Target, a fungal cytochrome b5 heme-binding domain-containing protein: MGKTFSAAEVNKHKSAESAWTIVDGGVYDVTEFLEDHPGGKKILLNSCGKDSSDSFWKFHSKKILTKTAAKMLIGSVEGQAKL

Starting antibody Fv: VH: EVQLQQSGAELVRPGASVKLSCTASGFSITYEFMHWVKQRPEQGLEWIGRIYPESGITRYAPKFQDKATITADTSSNTAYLQLSSLTSEDTAVYYCTRLNPPLGRAFDYWGQGTTLTVSS VL: DIQMTQTTSSLSASLGDRVTISCRASQDISNFLNWYQQKPDGTVKLLIYYTSSLQSGVPSRFSGSGSGTDYSLTISNLEQEDIATYFCQQSYSTLTTFGGGTKLEIK

This is the structural model for those sequences.
Amino acid sequence: MGKTFSAAEVNKHKSAESAWTIVDGGVYDVTEFLEDHPGGKKILLNSCGKDSSDSFWKFHSKKILTKTAAKMLIGSVEGQAKL
Amino acid sequence: EVQLQQSGAELVRPGASVKLSCTASGFSITYEFMHWVKQRPEQGLEWIGRIYPESGITRYAPKFQDKATITADTSSNTAYLQLSSLTSEDTAVYYCTRLNPPLGRAFDYWGQGTTLTVSS
Amino acid sequence: DIQMTQTTSSLSASLGDRVTISCRASQDISNFLNWYQQKPDGTVKLLIYYTSSLQSGVPSRFSGSGSGTDYSLTISNLEQEDIATYFCQQSYSTLTTFGGGTKLEIK
């Protein structure tokens, strides 16, 4: 798997069949987690295909990113260093 | 070292139920997507379903929705597959495995398999 | 459902040969194609994930390629330990499916 992805490639992954999101330059594949998201499938899916950093940090602690989301990190967005 | 240790071979009669187990060592199953796969000699590999133990939420392939029940016990680090109303079509090897999203959503570790024989 | 087809069910080759195993998906799976090796004793391990990424501990003589609906696994410089059945799997859909397998024998 490539470690960097273009924004255009991430934008292809915004459906229940395949869902990716960007948080602080990291690309997360949340497809398998959609049904298990405590805030609901629809809420998470609406954040996919794009940078959801602002929305993510409004509702989640750093503990969520390091504990749960880290297991879904597949790489970083192209043209910007992973934060 | 990561291992998935499955329960031993089962010989059961049609109409019965059986519960197969898969105990993990080297990692906690709590935040892992634990899956089950069926293999018949003539049918190849078929995905049965999965559980995310932290949420307890399961998903099943349509073929197995009325056949299989997947559960997990995080205190014993064990996932279970229960098969009901057994028929000869359930004779197969059953694997537990872990889905790893960063690895292309591939199954990165597999148990050794449990042979189930359904015979009169 | 996404059907995965491995048209070659068995393949025989000599030590040192290069072989290619094909896998076709019934629709575009966006490179979510993984390869597994099942040894004769039933042991299964991941070889290649996301079309071309080599799993840790897998020899570099294994490689994968493809896109869209057509994918392949190549094994160069065949060794005795490569006697196994090779399965492709699409992981694009959460309803994941496998190819029928290709059994490799060394003659």

The site was a largely helical surface, with an acidic stretch (Asp29, Glu32, Glu35, Asp36) around Thr31 and Phe33, and a neighboring patch formed by Lys71, Met72 and Leu73. The antibody met it mainly through the three heavy-chain CDR loops.

Antibody residues are marked HC (heavy chain) or LC (light chain) and numbered sequentially along each chain; unmarked residues belong to the target. All structures and binding effects described here came from computer prediction, not from experiment. Each candidate was built on and compared with the reference, the best design up to that point.

## Candidate 1

HC Pro101→Gln altered a CDR-H3 residue resting on Met72, while LC Tyr50→Met changed one with no steady contact. The candidate came out behind in the prediction, and no reliable pose emerged. A polar amide may have suited the methionine poorly.

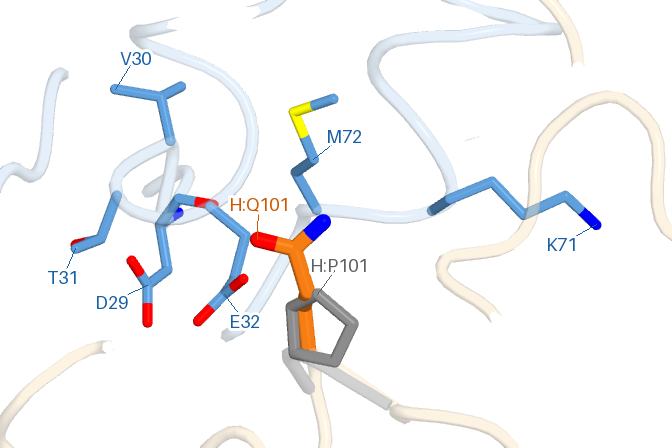
HC Pro101→Gln near Glu32 and Met72, with the old side chain gray, the new one orange and target residues blue. Only one of the repeated predictions is pictured each time, with dashes for its possible hydrogen bonds; the description keeps to bonds found in a majority of the models.

## Candidate 2

HC Phe33→Ser, HC Pro101→Leu, HC Pro102→Arg and LC Phe32→Thr came together. HC Phe33 had lain against Glu32 and Phe33, the prolines had covered the Lys71–Leu73 patch, and LC Phe32 had grazed His13, Ser18, Trp20 and Asp29. Computed binding fell sharply, leaving the placement uncertain. Lost aromatic packing and a positive charge near Lys71 were both plausible causes.

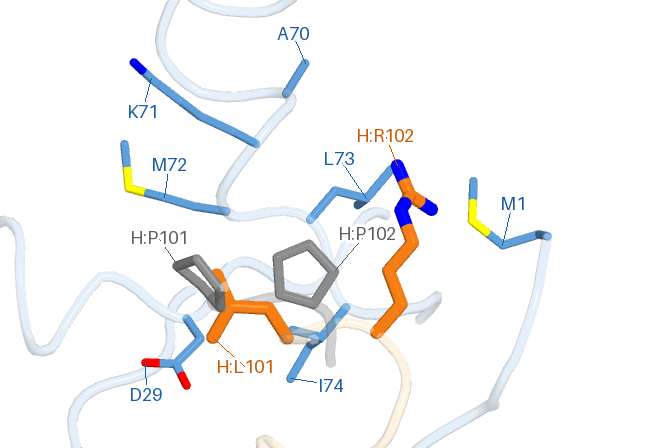
HC Pro102→Arg and HC Pro101→Leu beside Lys71, Met72 and Leu73.

## Candidate 3

This candidate combined HC Phe33→Lys, HC Pro102→Lys, HC Gly104→Val and HC Arg105→Asn. HC Phe33 and HC Pro102 had supplied packing, and HC Gly104 no stable contact. HC Arg105 had formed a salt bridge to Asp29 and hydrogen bonds to Ser18 and Thr31. Predicted binding was greatly reduced, with no dependable pose. Short, neutral asparagine could not replace that salt bridge, though the lysines may also have hurt.

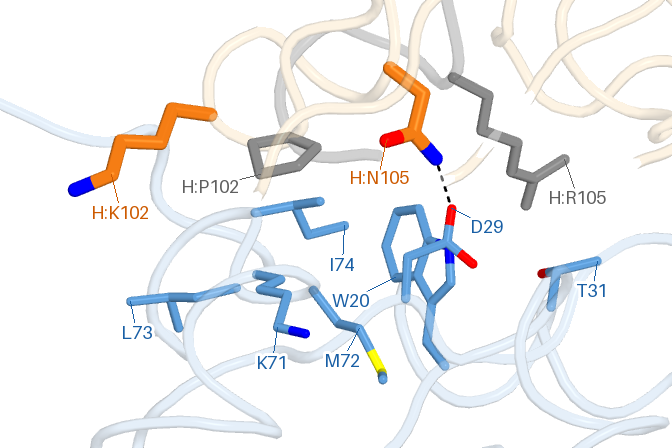
HC Arg105→Asn and HC Pro102→Lys with Asp29, Thr31 and Lys71.

## Candidate 4

HC Arg105→Thr replaced the partner of Asp29, and LC Tyr50→Leu a residue without a regular partner. By the score, the pair was far inferior, and its position could not be settled. The likelier culprit was threonine, which lacks arginine's reach and charge.

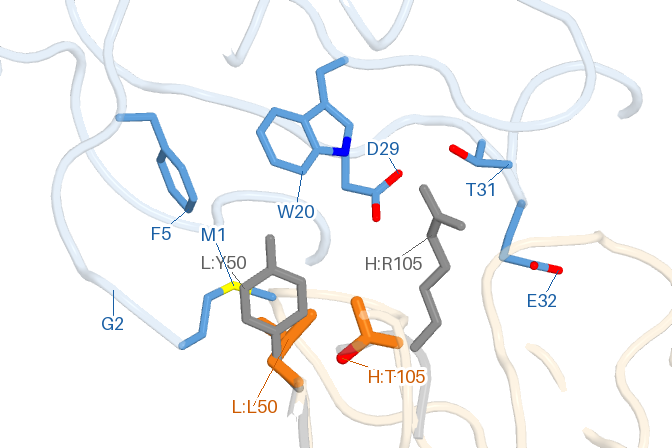
HC Arg105→Thr and LC Tyr50→Leu overlaid on the reference pose, with Met1, Asp29 and Thr31.

## Candidate 5

HC Pro102→Ser and HC Arg105→Tyr changed the CDR-H3 residues facing the Lys71–Leu73 patch and Asp29, respectively. The result came out far behind in the prediction, without a convincing pose. Tyrosine is large but uncharged, so bulk was probably no substitute for the salt bridge; serine also offered less nonpolar surface than proline.

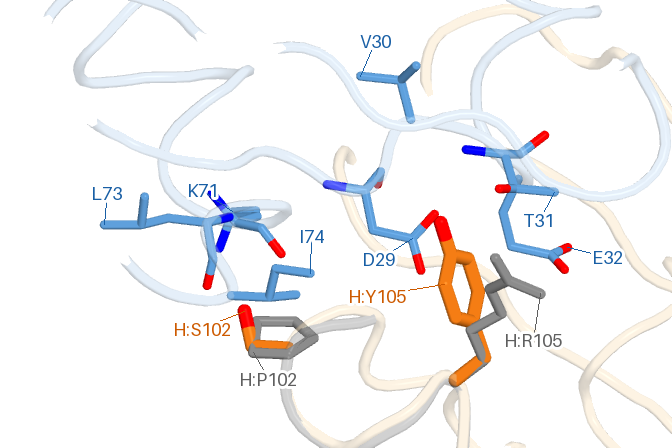
HC Arg105→Tyr and HC Pro102→Ser overlaid on the reference pose, with Asp29, Thr31 and Leu73.

## Candidate 6

HC Phe33→Asn was joined by HC Arg50→Asn, HC Tyr52→Phe and HC Ser55→His in CDR-H2. HC Arg50 had paired with Asp36 and hydrogen-bonded to the Glu32 backbone. Both aromatics had packed against Phe33, and HC Ser55 had hydrogen-bonded to Asp36. Computed binding dropped steeply, and the complex was poorly defined. Disrupting the network around Asp36 probably contributed.

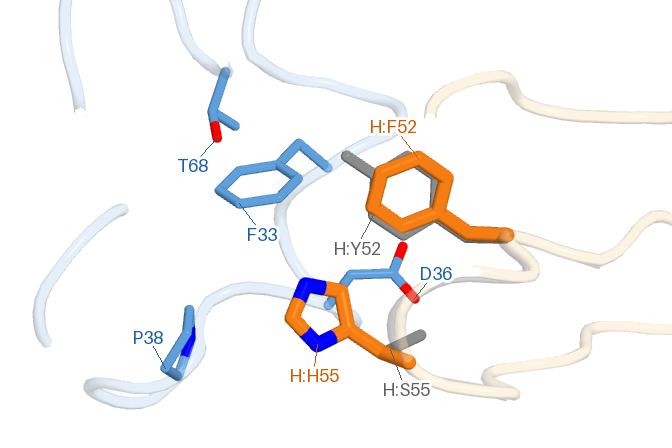
HC Ser55→His and HC Tyr52→Phe overlaid on the reference pose, with Phe33 and Asp36.

## Candidate 7

HC Phe33→His, HC Arg50→Pro, HC Ser55→Gly and HC Arg105→Asn replaced residues that had engaged Phe33, Asp36 and Asp29. The combination was much inferior by the score and gave no trustworthy pose. Both salt bridges to these aspartates had become impossible, and proline may have distorted the antibody's strand.

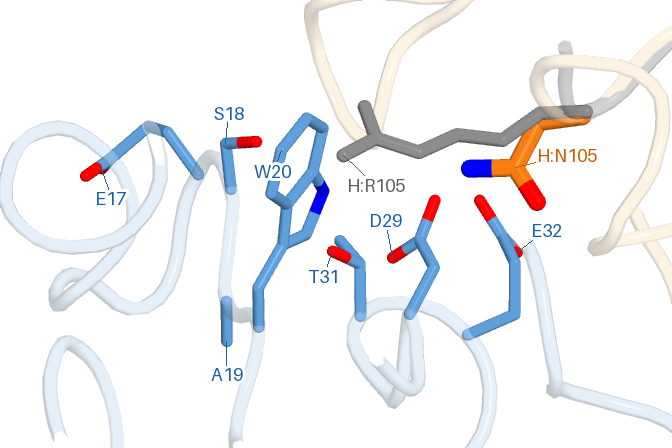
HC Arg105→Asn overlaid on the reference pose, with Ser18, Asp29 and Thr31.

## Candidate 8

LC Tyr49→Val changed a framework residue that brushed Met1, and LC Ser53→Tyr a CDR-L2 residue with no lasting contact. Predicted binding was severely reduced, and the placement was unresolved. Such sparse contacts did not explain the loss.

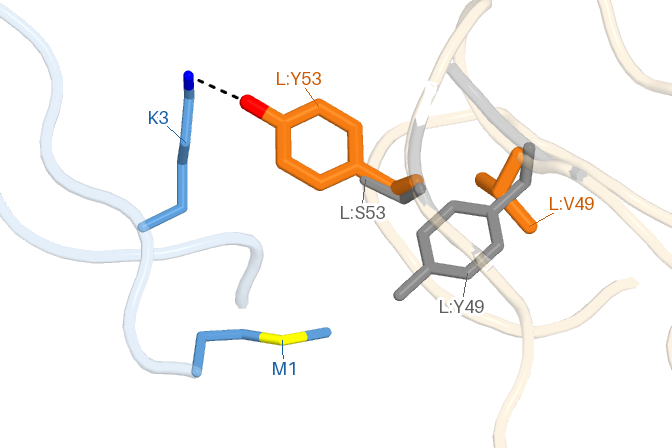
LC Ser53→Tyr and LC Tyr49→Val near Met1 and Lys3.

## Candidate 9

HC Glu32→His replaced the salt-bridge partner of Lys71, alongside HC Pro101→Leu over Met72. Computed binding went down a long way, with no credible pose. Losing the negative charge opposite Lys71 was a reasonable explanation, although leucine's shape might also have fitted badly.

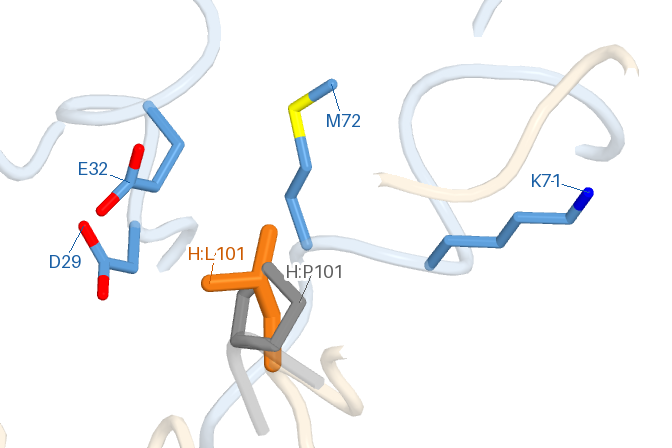
HC Pro101→Leu with Asp29, Glu32, Lys71 and Met72.

## Candidate 10

HC Arg105→His at the Asp29 contact accompanied LC Ser93→Arg, where serine had skimmed Glu17. In the prediction this candidate finished well behind, its pose uncertain. Histidine, shorter and mostly neutral, was probably a poor partner for Asp29, and an arginine elsewhere did not compensate.

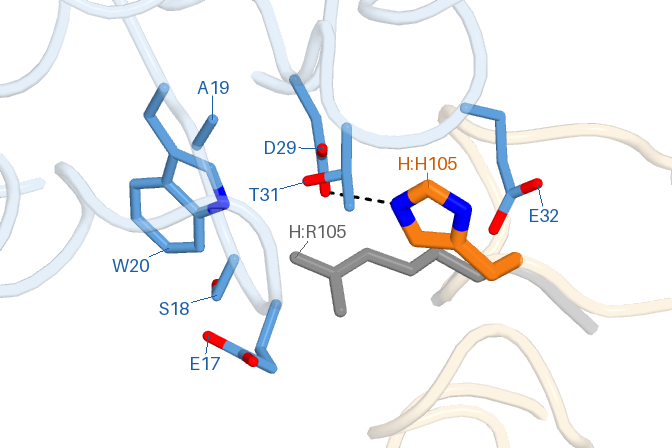
HC Arg105→His with Ser18, Asp29 and Thr31.

## Candidate 11

HC Glu32→Asp shortened the acid paired with Lys71, while LC Ser52→Asn changed a residue with no consistent contact. Predicted binding was improved, and this became the reference. The aspartate kept the salt bridge and also packed against Lys71, whereas the asparagine found no partner. The shorter acid may have held the lysine more snugly, though it was not tested alone.

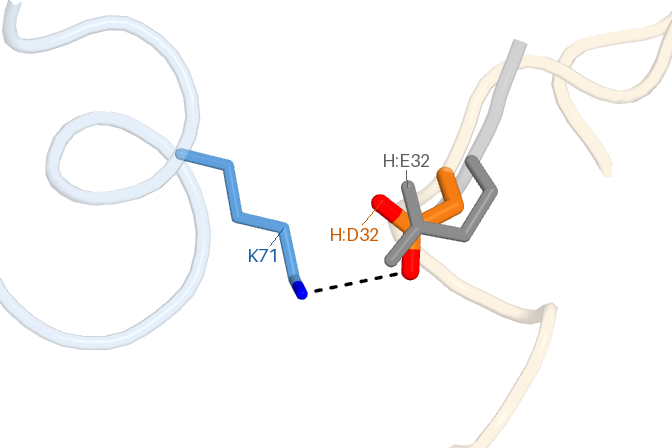
HC Glu32→Asp beside Lys71.

## Candidate 12

LC Phe32→Met and LC Tyr92→Phe altered a ring lightly touching the Trp20 area and another resting on Glu17. The candidate was inferior by the score. Methionine only grazed Asp29, and phenylalanine only Glu17 and Ser18. HC Arg105 lost its hydrogen bond to Ser18, while HC Arg50 and HC Arg59 gained salt bridges to Glu32. These shifts gave no clear explanation, but showed that extra salt bridges did not guarantee a predicted gain.

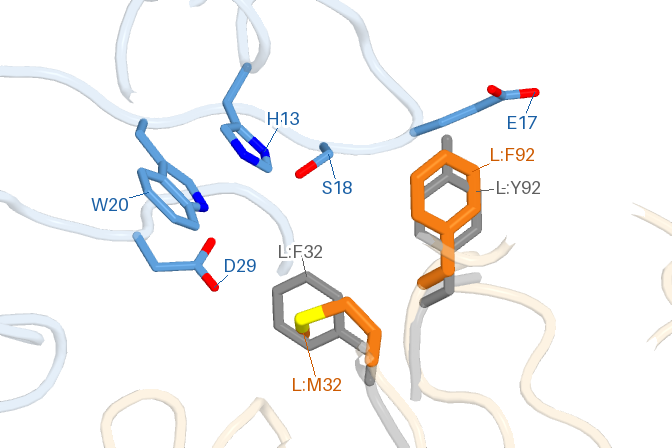
LC Tyr92→Phe and LC Phe32→Met with Glu17, Ser18, Trp20 and Asp29.

## Candidate 13

HC Ile57→Ser, HC Asn100→Leu, HC Pro102→Ser and HC Gly104→Leu were introduced together. HC Ile57 had leaned on Asp36, HC Asn100 had brushed Lys71, HC Pro102 had covered Lys71–Leu73, and HC Gly104 had no steady partner. Computed binding went down.

HC Ser57 hydrogen-bonded to Asp36 and HC Leu104 packed against Lys3 and Ile74, while HC Arg50 gained a salt bridge to Glu32. However, HC Leu100 made no stable contact, HC Ser102 only skimmed the patch, and HC Ser55 stopped packing on Asp36. The lost packing may have outweighed the additions.

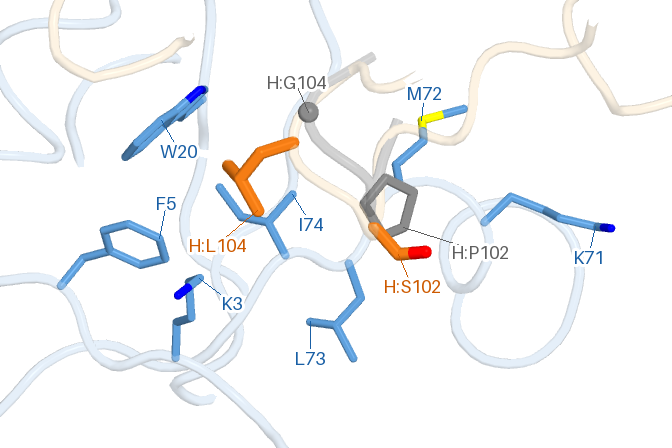
HC Pro102→Ser and HC Gly104→Leu with Lys3, Lys71, Leu73 and Ile74.

## Candidate 14

HC Ile57→Ser, at the Asp36 contact, was paired with LC Tyr92→Leu, at the Glu17 contact. Predicted binding was much reduced, and no firm pose resulted. Since the same serine had allowed a pose in candidate 13, the leucine or the combination may have been responsible.

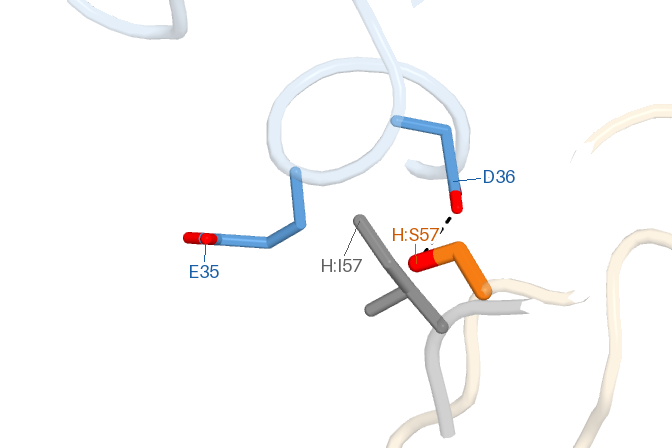
HC Ile57→Ser beside Glu35 and Asp36.

## Candidate 15

HC Pro101→Ile changed the residue on Met72, and LC Ser93→Thr one that by then lacked steady contact. This candidate came out ahead in the prediction and became the reference, retaining HC Asp32 and LC Asn52. Isoleucine packed against Asp29 and Glu32 as well as Met72, although HC Pro102 lost its Met72 packing. The threonine stayed out of regular contact.

Broader packing was the likely benefit. Isoleucine branches closer to the backbone than leucine and may have fitted better, though both leucine candidates carried other potentially damaging mutations.

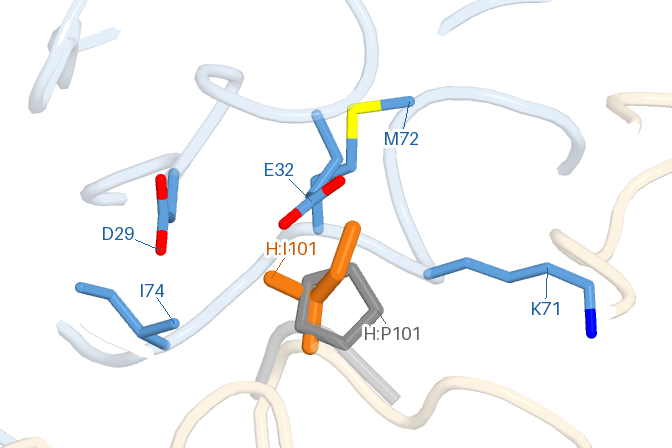
HC Pro101→Ile among Asp29, Glu32 and Met72.

## Candidate 16

HC Tyr31→Leu came with LC Phe32→Gly, LC Tyr50→Gln and LC Tyr92→His. In the reference, HC Tyr31 lay against Lys71 and LC Tyr50 against Met1, while LC Phe32 and LC Tyr92 only grazed Trp20 and Glu17, respectively. Computed binding went up, and all four mutations entered the reference.

HC Leu31 packed against Lys67 instead, LC Gln50 brushed Lys3, and LC Gly32 and LC His92 had no steady contacts. HC Arg105 lost its bond to Ser18. Trimming bulky peripheral rings may have let the heavy chain settle better, but no single mutation could be credited.

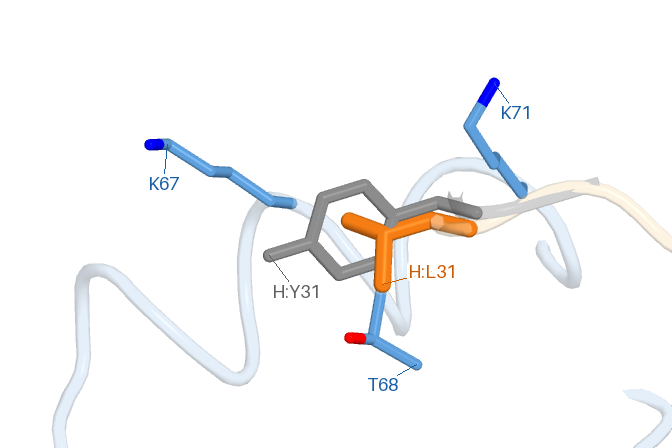
HC Tyr31→Leu with Lys67, Thr68 and Lys71.

## Candidate 17

HC Asp32→Lys reversed the charge paired with Lys71, and HC Phe33→Tyr added a hydroxyl to the ring lying on Glu32 and Phe33. By the score, the result was far inferior, so the reference stood.

The tyrosine hydrogen-bonded to Asp36 and to the backbone of Glu32 and Phe33, but no longer packed against Phe33. HC Arg105 gained a salt bridge to Glu32. HC Lys32 sat close to Lys71, and replacing attraction with repulsion there probably outweighed the new bonds.

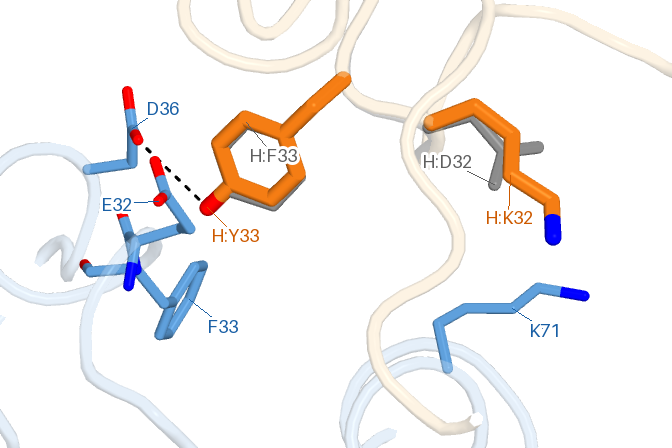
HC Phe33→Tyr and HC Asp32→Lys with Glu32, Phe33, Asp36 and Lys71.

## The resulting design

Candidate 16 was the overall best, far ahead of the start in the prediction and with a confidently modelled interface. It carried HC Leu31, HC Asp32, HC Ile101, LC Gly32, LC Gln50, LC Asn52, LC His92 and LC Thr93.

Its sequence: VH: EVQLQQSGAELVRPGASVKLSCTASGFSITLDFMHWVKQRPEQGLEWIGRIYPESGITRYAPKFQDKATITADTSSNTAYLQLSSLTSEDTAVYYCTRLNIPLGRAFDYWGQGTTLTVSS VL: DIQMTQTTSSLSASLGDRVTISCRASQDISNGLNWYQQKPDGTVKLLIYQTNSLQSGVPSRFSGSGSGTDYSLTISNLEQEDIATYFCQQSHTTLTTFGGGTKLEIK

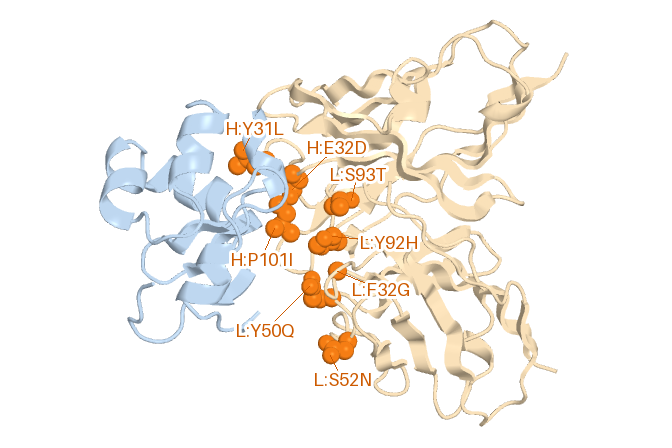
The final complex, with the target pale blue, the antibody pale orange and side chains differing from the start as orange spheres.

## What the target wanted

The predictions favored matched charges: arginine at HC 105 for Asp29, arginine at HC 50 for Asp36, supported by HC Ser55, and an acid at HC 32 for Lys71, with aspartate in the best design. Around these they favored close packing, with HC Phe33 and HC Tyr52 on Phe33, HC Ile57 on Asp36, HC Ile101 spanning Asp29, Glu32 and Met72, and HC Pro102 on Lys71 and Leu73. HC Leu31 met Lys67 at the edge.

The light chain contributed little direct contact, chiefly LC Thr94 on Glu32, and could shed several aromatics, though its changes were not always harmless. The predictions argued against positive charge facing Lys71 and against trading packing for extra polar bonds. Every candidate that replaced HC Phe33, HC Arg50, HC Pro102 or HC Arg105 fell behind in computed binding, although always with other mutations present.